# Designing a minibinder against GemA

The target is the regulatory protein GemA from Thermodesulfobacteriota.

Target sequence: MAGRSPLQPSTPWPALRRIGMPTNKDYAKIHIALNELGLTEENYRDILRWKFKAESAKELTQRQVTVLLNYFRSKGWRPKPPKNAKSGTHMAHDPQSRKIRALWITMHKEGIIKNPSELALARYVKRMTGVDRLEWCSAAHKYRLIEALKKWQDRQKP

Starting binder: GEEEDEEDRREYREIMDYLRGQMEWVDEQLRNPDISLEQRRALLQLKVALINIFIIMVPGDPNNEERLRRAKRKLRRAKRELRRVERQIEAAEQ

Predicted structure:
Amino acid sequence: MAGRSPLQPSTPWPALRRIGMPTNKDYAKIHIALNELGLTEENYRDILRWKFKAESAKELTQRQVTVLLNYFRSKGWRPKPPKNAKSGTHMAHDPQSRKIRALWITMHKEGIIKNPSELALARYVKRMTGVDRLEWCSAAHKYRLIEALKKWQDRQKP
Amino acid sequence: GEEEDEEDRREYREIMDYLRGQMEWVDEQLRNPDISLEQRRALLQLKVALINIFIIMVPGDPNNEERLRRAKRKLRRAKRELRRVERQIEAAEQ
Repeated sequence: MAGRSPLQPSTPWPALRRIGMPTNKDYAKIHIALNELGLTEENYRDILRWKFKAESAKELTQRQVTVLLNYFRSKGWRPKPPKNAKSGTHMAHDPQSRKIRALWITMHKEGIIKNPSELALARYVKRMTGVDRLEWCSAAHKYRLIEALKKWQDRQKP
Repeated sequence: GEEEDEEDRREYREIMDYLRGQMEWVDEQLRNPDISLEQRRALLQLKVALINIFIIMVPGDPNNEERLRRAKRKLRRAKRELRRVERQIEAAEQ
């Protein structure tokens, strides 16, 4: 807990924006996207190291935060979800969808999946379940997808 | 300028509305007695994450000290409940 210094910048957000530094809103968006995509803290640190040679978001410029948020968008993050709170259909509310996306990202990092795009994921989902969109898959479909991805990942281990 | 300040306030409200909606949904799910321990753990993990994001968003000035204090108290309670659920899961897996 003592290491959570990025959560308490002393400078107000408008002043930080004027000098090109990320604001608390920027950090909040990053964490919202992580939760929506089902990414672990380990996944997050790996992305920071891989894309920016950084250990924390505090090391990023505002431009680099924009690149990171766009990366999350390419992975299926929608920053303004539909206003139907009772449906629970947004990706953040569905642990299975979050697990599937996390596996997709991890397996791309491991070199197992060559094309990490959402289009490629949608094609995989359709091939395995017959359903066009991950968001439209049943819980049973998502269970089978998770098991299939885990088995694929395990086949690549020595 | 004035347009940037209006956009900044609008964005702040949108994030806070998102957090409120997600927290309401999580608390509603946690009131369901039929959820599994694994589902309860996932919901509490999400609750902890949502409270942490709220704490990031609350300004650090004196006018918001009580809001921040309440949020930190909620965070401690949620973390304690999460640890209790995690121990229950571990005990069941022995």

All structures and binding effects here are computed, not measured in a lab.

## Step 1: Q22V, A49V and K72L

Binder Ala49 grazes target Asn35, while Gln22 and Lys72 have no lasting contact with GemA. The predicted binding call for these three replacements is a large loss against the baseline, our starting design.

The variant has no reliable docked position. Valine may crowd Asn35, but any of the three could be responsible.

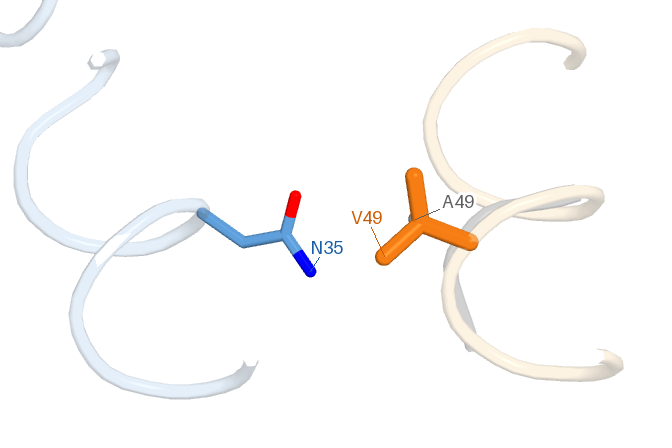
A49V beside target Asn35, overlaid on the earlier pose, with the old side chain gray, the new one orange and target residues blue. These views use one predicted model apiece and draw its polar contacts as dashes; a bond that most other predictions lack is treated as absent in the text.

## Step 2: I15E

Ile15, in the binder's first helix, rests against target Lys25. Relative to the baseline, I15E sharply reduces predicted binding.

No dependable pose emerges. Glutamate looks like a natural partner for lysine, but this spot probably needs a nonpolar group against the lysine's hydrocarbon stem.

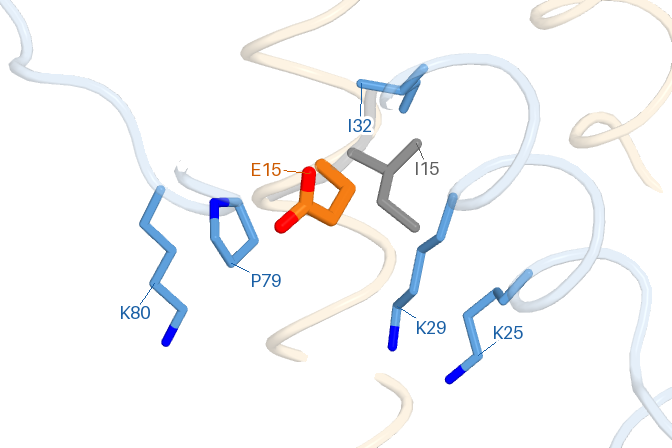
I15E overlaid on the earlier pose, near target Lys25, Lys29 and Ile32.

## Step 3: E14M, I15M and K79R

Binder Glu14 forms a salt bridge with target Lys80, Ile15 leans on target Lys25, and Lys79 makes no stable contact. This trio is predicted to be looser than the baseline.

Its placement is uncertain. Losing Glu14's charge or Ile15's branched shape could each matter.

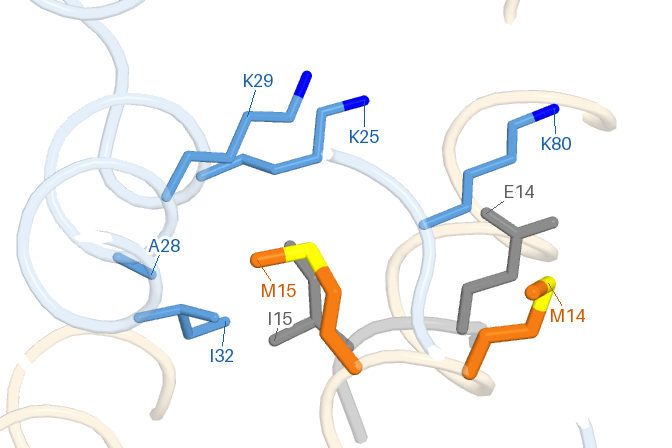
I15M and E14M with target Lys25, Lys29 and Lys80.

## Step 4: Q22T, W25Y and I56N

Binder Gln22 has no regular partner, and Trp25 skims target Gly88. Ile56, in helix 2, nestles against target Leu7, Asn24, Ala28 and His31, with a backbone hydrogen bond to Asn24. The combination is a predicted setback.

It yields no trustworthy pose. Polar asparagine at the well-packed position 56 is a plausible but unproven cause.

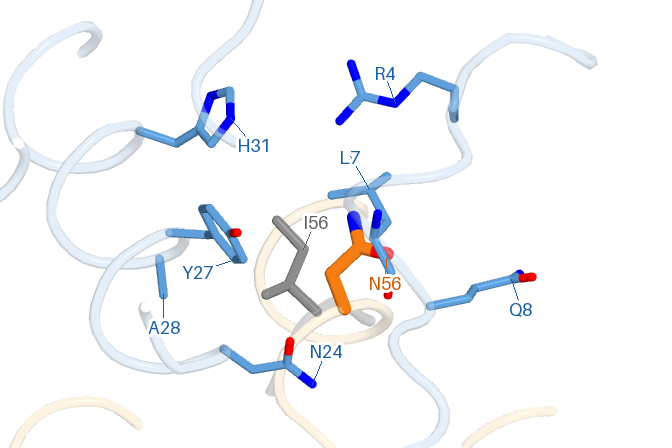
I56N overlaid on the earlier pose, near target Asn24, Tyr27, Ala28 and His31.

## Step 5: D8F, E28D and L46A

Binder Asp8 forms salt bridges with target Arg17 and Lys25; Glu28 and Leu46 have no consistent contacts. With these replacements, GemA is expected to find the binder a much looser partner.

The docking is again unreliable. Phenylalanine cannot pair with those positive charges, though the other replacements may contribute.

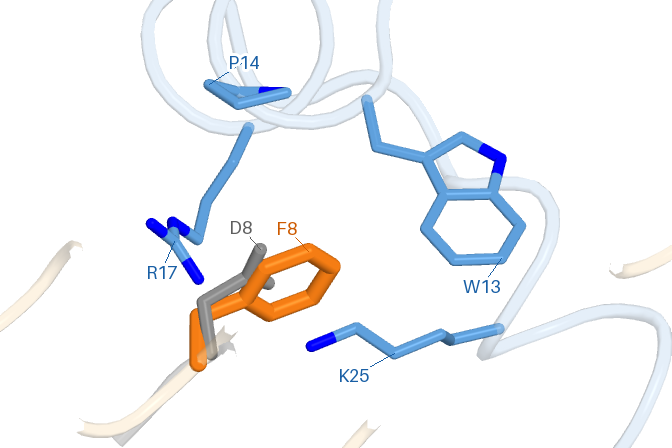
D8F overlaid on the earlier pose, near target Arg17 and Lys25.

## Step 6: I53R, E81L and I89L

Binder Ile53 sits against target Ala28, His31 and Ile32, whereas Glu81 and Ile89, in helix 3, do not engage GemA. The computed call is a large loss.

No convincing complex forms in the model. A long, charged arginine probably suits this largely nonpolar patch poorly, but it is not tested alone.

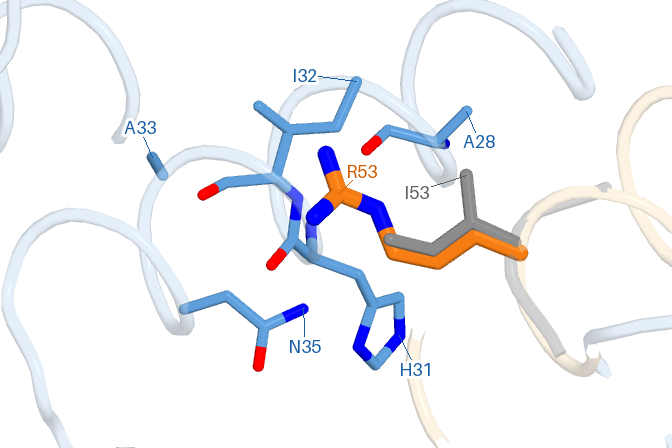
I53R overlaid on the earlier pose, near target Ala28, His31 and Ile32.

## Step 7: Q39S

Gln39, early in the binder's second helix, has no persistent target contact. Q39S greatly improves predicted binding and becomes the baseline.

The binder repositions. Ser39 hydrogen-bonds to target Asp132, including its backbone, and lies against Trp136. Binder Gln29 and Ile35 also reach Trp136, and Ser36 bonds to the backbone of target Gly130, while Ile56 loses its packing against Asn24. A short hydroxyl side chain probably lets this end of the binder settle closer than glutamine allows.

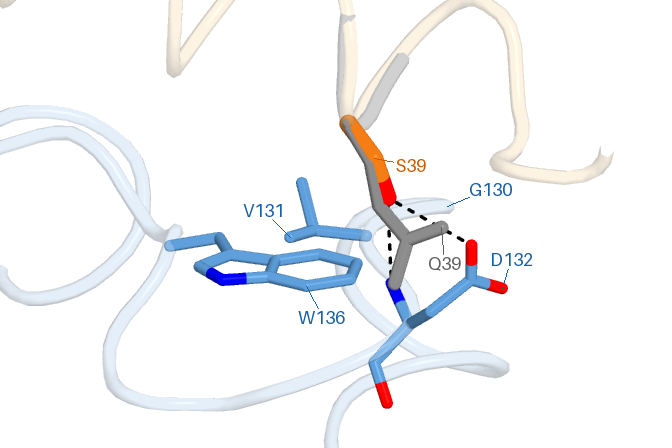
Q39S with target Gly130, Asp132 and Trp136, the old binder overlaid on the new pose.

## Step 8: R77E

Binder Arg77, in helix 3, does not engage the target. In the prediction, R77E is probably indistinguishable from the baseline, so it is not kept.

Glu77 finds no partner either, which likely explains why reversing the charge matters so little. Elsewhere, binder Asp5 picks up contact with target Pro14.

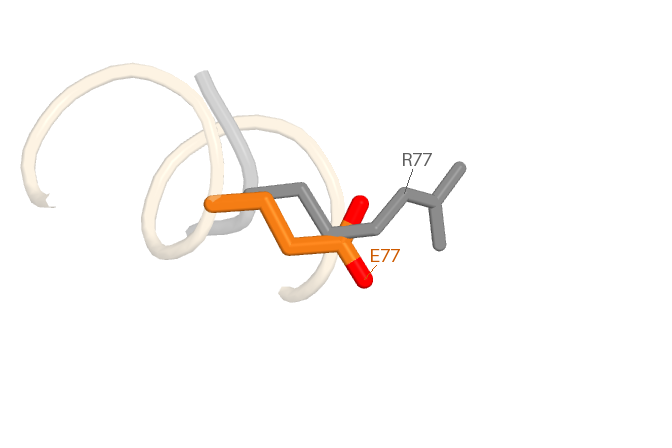
R77E, with no target residue close enough to draw.

## Step 9: W25Y and L46N

Binder Trp25 now lies against target Gly88, Met91, Glu135 and Trp136, and Leu46 touches Met91. The pair is a predicted improvement, and both replacements join the baseline.

Tyr25 contacts target Gly88 and His90 and hydrogen-bonds to Trp136, while Asn46 brushes Asn35. Tyrosine may help by keeping an aromatic ring while adding a hydroxyl, but the credit cannot be divided. W25Y also appeared in step 4, so a group's result need not describe each member.

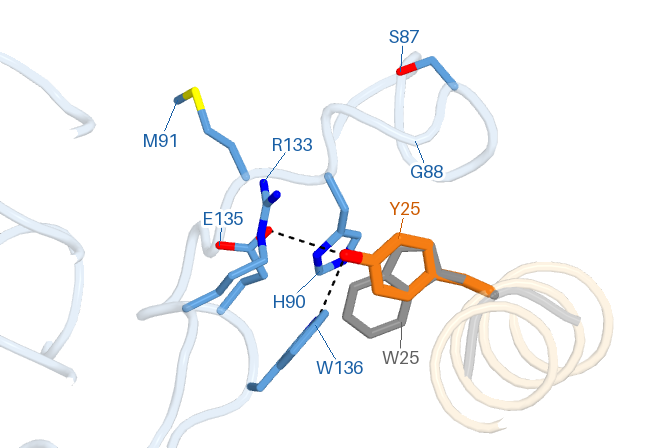
W25Y among target Gly88, His90, Met91, Glu135 and Trp136.

## Step 10: D8K

Binder Asp8 holds a salt bridge with target Lys25. With D8K, GemA is predicted to find the binder a looser partner.

Lys8 only skims Lys25. Binder Tyr18 takes over from Tyr25 at target His90, and Ala42 meets Trp136. The loss likely comes from putting a positive charge beside a basic patch, and step 5 also fits a need for an acid here.

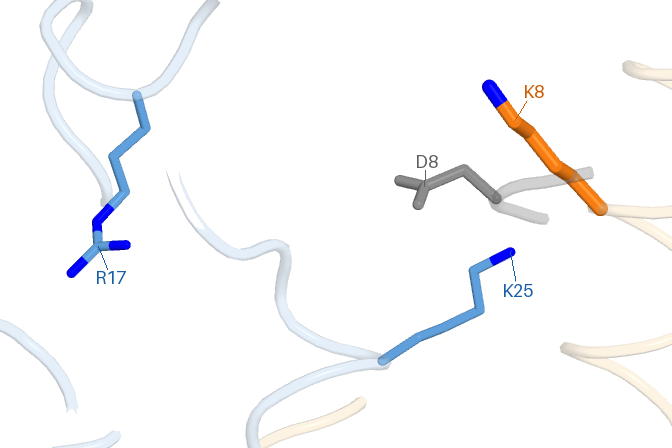
D8K with target Arg17 and Lys25.

## Step 11: G1S, E4M and S39R

Binder Gly1 and Glu4 have no firm contacts, while Ser39 engages target Asp132 and Trp136. The modelled binding call is a large loss.

Arg39 keeps none of serine's contacts, Ser1 finds no partner, and Met4 grazes target Arg17. The binder moves, bringing Ala49 against Asn35 but costing Tyr25 its hold on Gly88, His90 and Trp136. Arginine, like glutamine, is probably too long for position 39, though it is not isolated here.

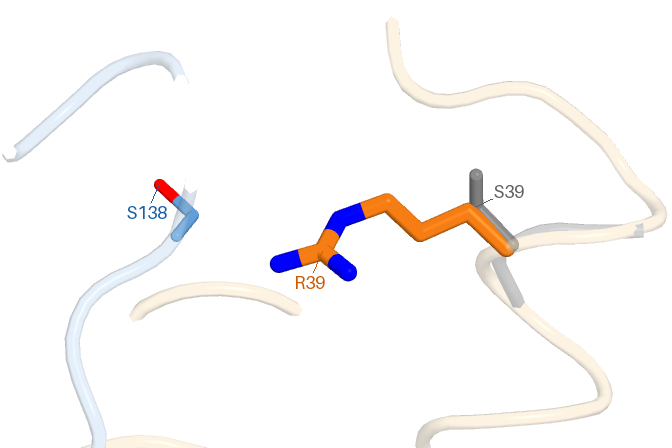
S39R near target Ser138, the old binder overlaid on the new pose.

## Step 12: G21I, P59H and R70Q

Binder Pro59, in the loop after helix 2, lightly touches target Asn24; Gly21 and Arg70 have no stable partners. Together the replacements improve predicted binding, and all three enter the baseline.

His59 and nearby Met57 now make backbone hydrogen bonds to Asn24. Ile21 brushes target Ala85, and Gln70 stays unengaged. Binder Asp8 gains packing against Lys25, while Tyr25 leaves His90. Removing proline frees a backbone NH and may let the loop adjust, though no variant tests this alone.

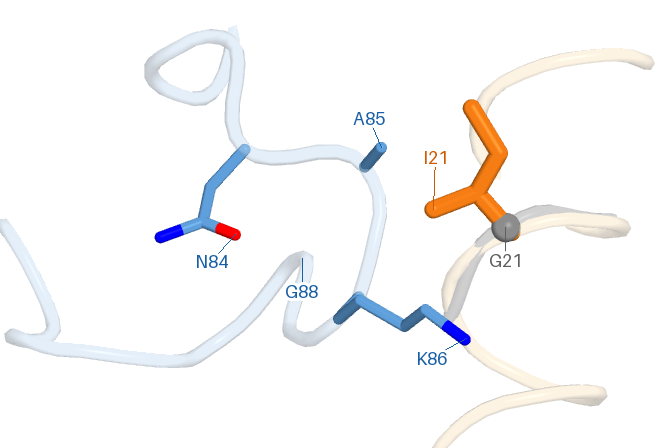
G21I near target Asn84, Ala85, Lys86 and Gly88.

## Step 13: I53V

Binder Ile53 still rests on target Ala28, His31 and Ile32. I53V is predicted to be about level with the baseline and is not adopted.

Val53 keeps Ala28 and Ile32 but lets go of His31, and binder Asn46 loses a hydrogen bond to Asn35. A smaller branched, nonpolar side chain apparently suffices.

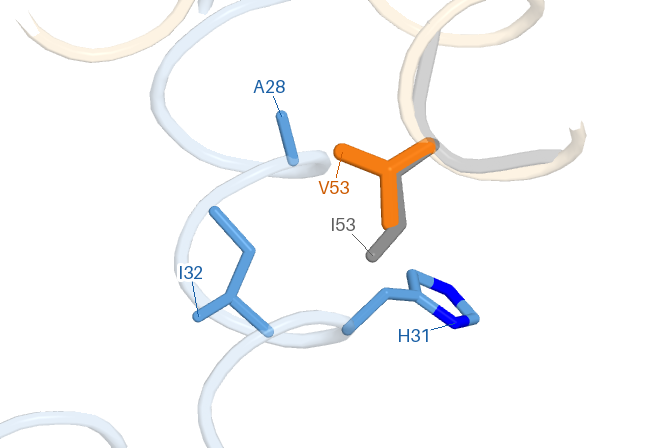
I53V with target Ala28, His31 and Ile32.

## Step 14: S36H, E38L and I56K

Binder Ser36 hydrogen-bonds to target Gly130 and Asp132, and Glu38 touches Gly130. Ile56 contacts target Tyr27, Ala28 and His31 and bonds to Asn24 through its backbone. This set is a large predicted setback.

The binder shifts, and His36 and Leu38 end up against Trp136. Lys56 retains only Tyr27 and His31, while binder Tyr25 loses its hydrogen bonds to Glu135 and Trp136. Both ends of the interface are disturbed, so no single replacement can be blamed.

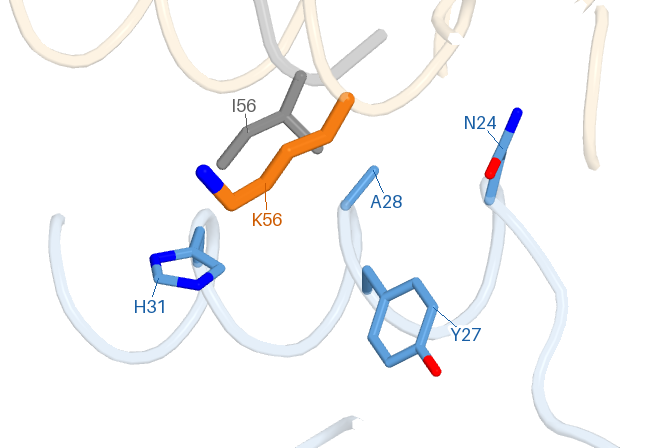
I56K with target Asn24, Tyr27, Ala28 and His31.

## Step 15: I21N

Binder Ile21 makes glancing contact with target Ala85. With I21N, GemA is expected to find the binder an essentially unchanged partner, so isoleucine stays.

Asn21 has no lasting contact. This suggests that the touch on Ala85 contributed little in step 12.

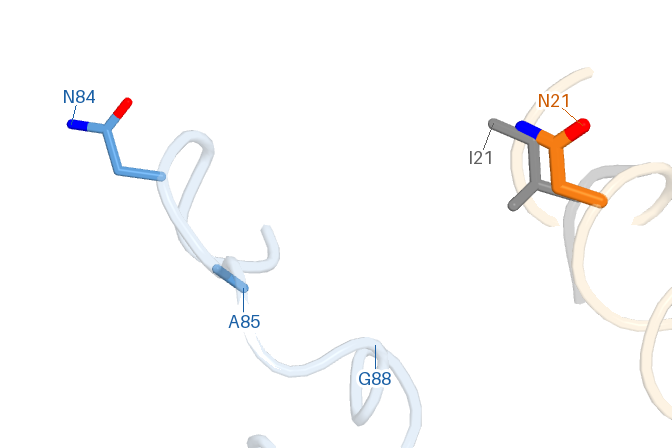
I21N near target Asn84, Ala85 and Gly88.

## Step 16: I15A

Binder Ile15 lies along target Lys25 and Lys29. The predicted call for I15A is a loss.

Ala15 leaves both lysines and just grazes Ile32. Binder Tyr12 meets Lys25, and Glu11 comes near the like-charged target Asp26. Taken with the glutamate and methionine variants, this suggests a preference for isoleucine's branched, nonpolar bulk.

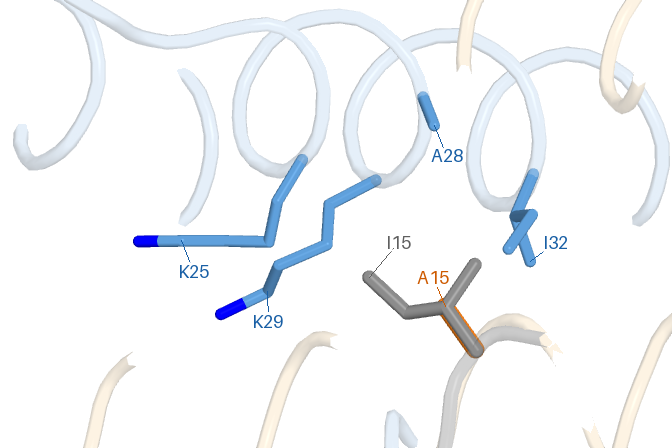
I15A with target Lys25, Ala28, Lys29 and Ile32.

## The final design

The best design comes from step 12 and carries G21I, W25Y, Q39S, L46N, P59H and R70Q. It is predicted to bind far better than the start, with a confidently modelled interface.

Final binder: GEEEDEEDRREYREIMDYLRIQMEYVDEQLRNPDISLESRRALLQNKVALINIFIIMVHGDPNNEERLRQAKRKLRRAKRELRRVERQIEAAEQ

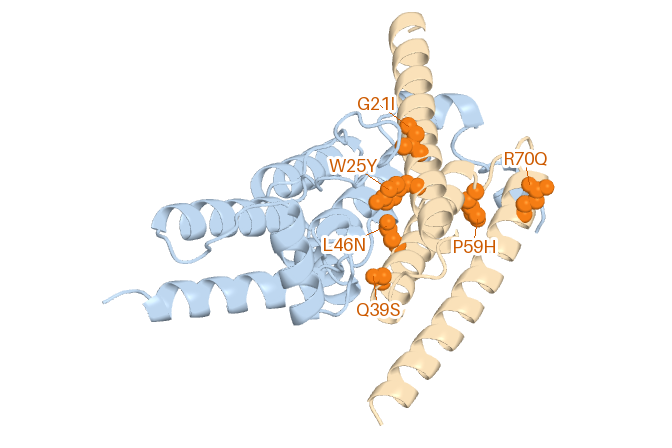
The final complex, with the target pale blue, the binder pale orange and changed side chains as orange spheres.

## What GemA wants from a binder

The predictions favor acids along the binder's first helix: Asp5, Asp8, Glu11 and Glu14 face target Arg17, Lys25, Lys29 and Lys80. Between them, position 15 does best as isoleucine, and Tyr18 links target Ile32 and Glu36.

The target helix bearing Ala28, His31 and Ile32 appears to want nonpolar partners: isoleucine or valine at 53, with Ile56 and Met57. The nearby binder backbone bonds to target Asn24.

Around target Asp132 and Trp136, the clearest predicted gain comes from a small serine at 39, supported by Ser36 and Tyr25.

The predictions argue against lysine at 8 and glutamate or alanine at 15. Less certainly, they disfavor long side chains at 39, a charged residue at 53, and polar or charged ones at 56.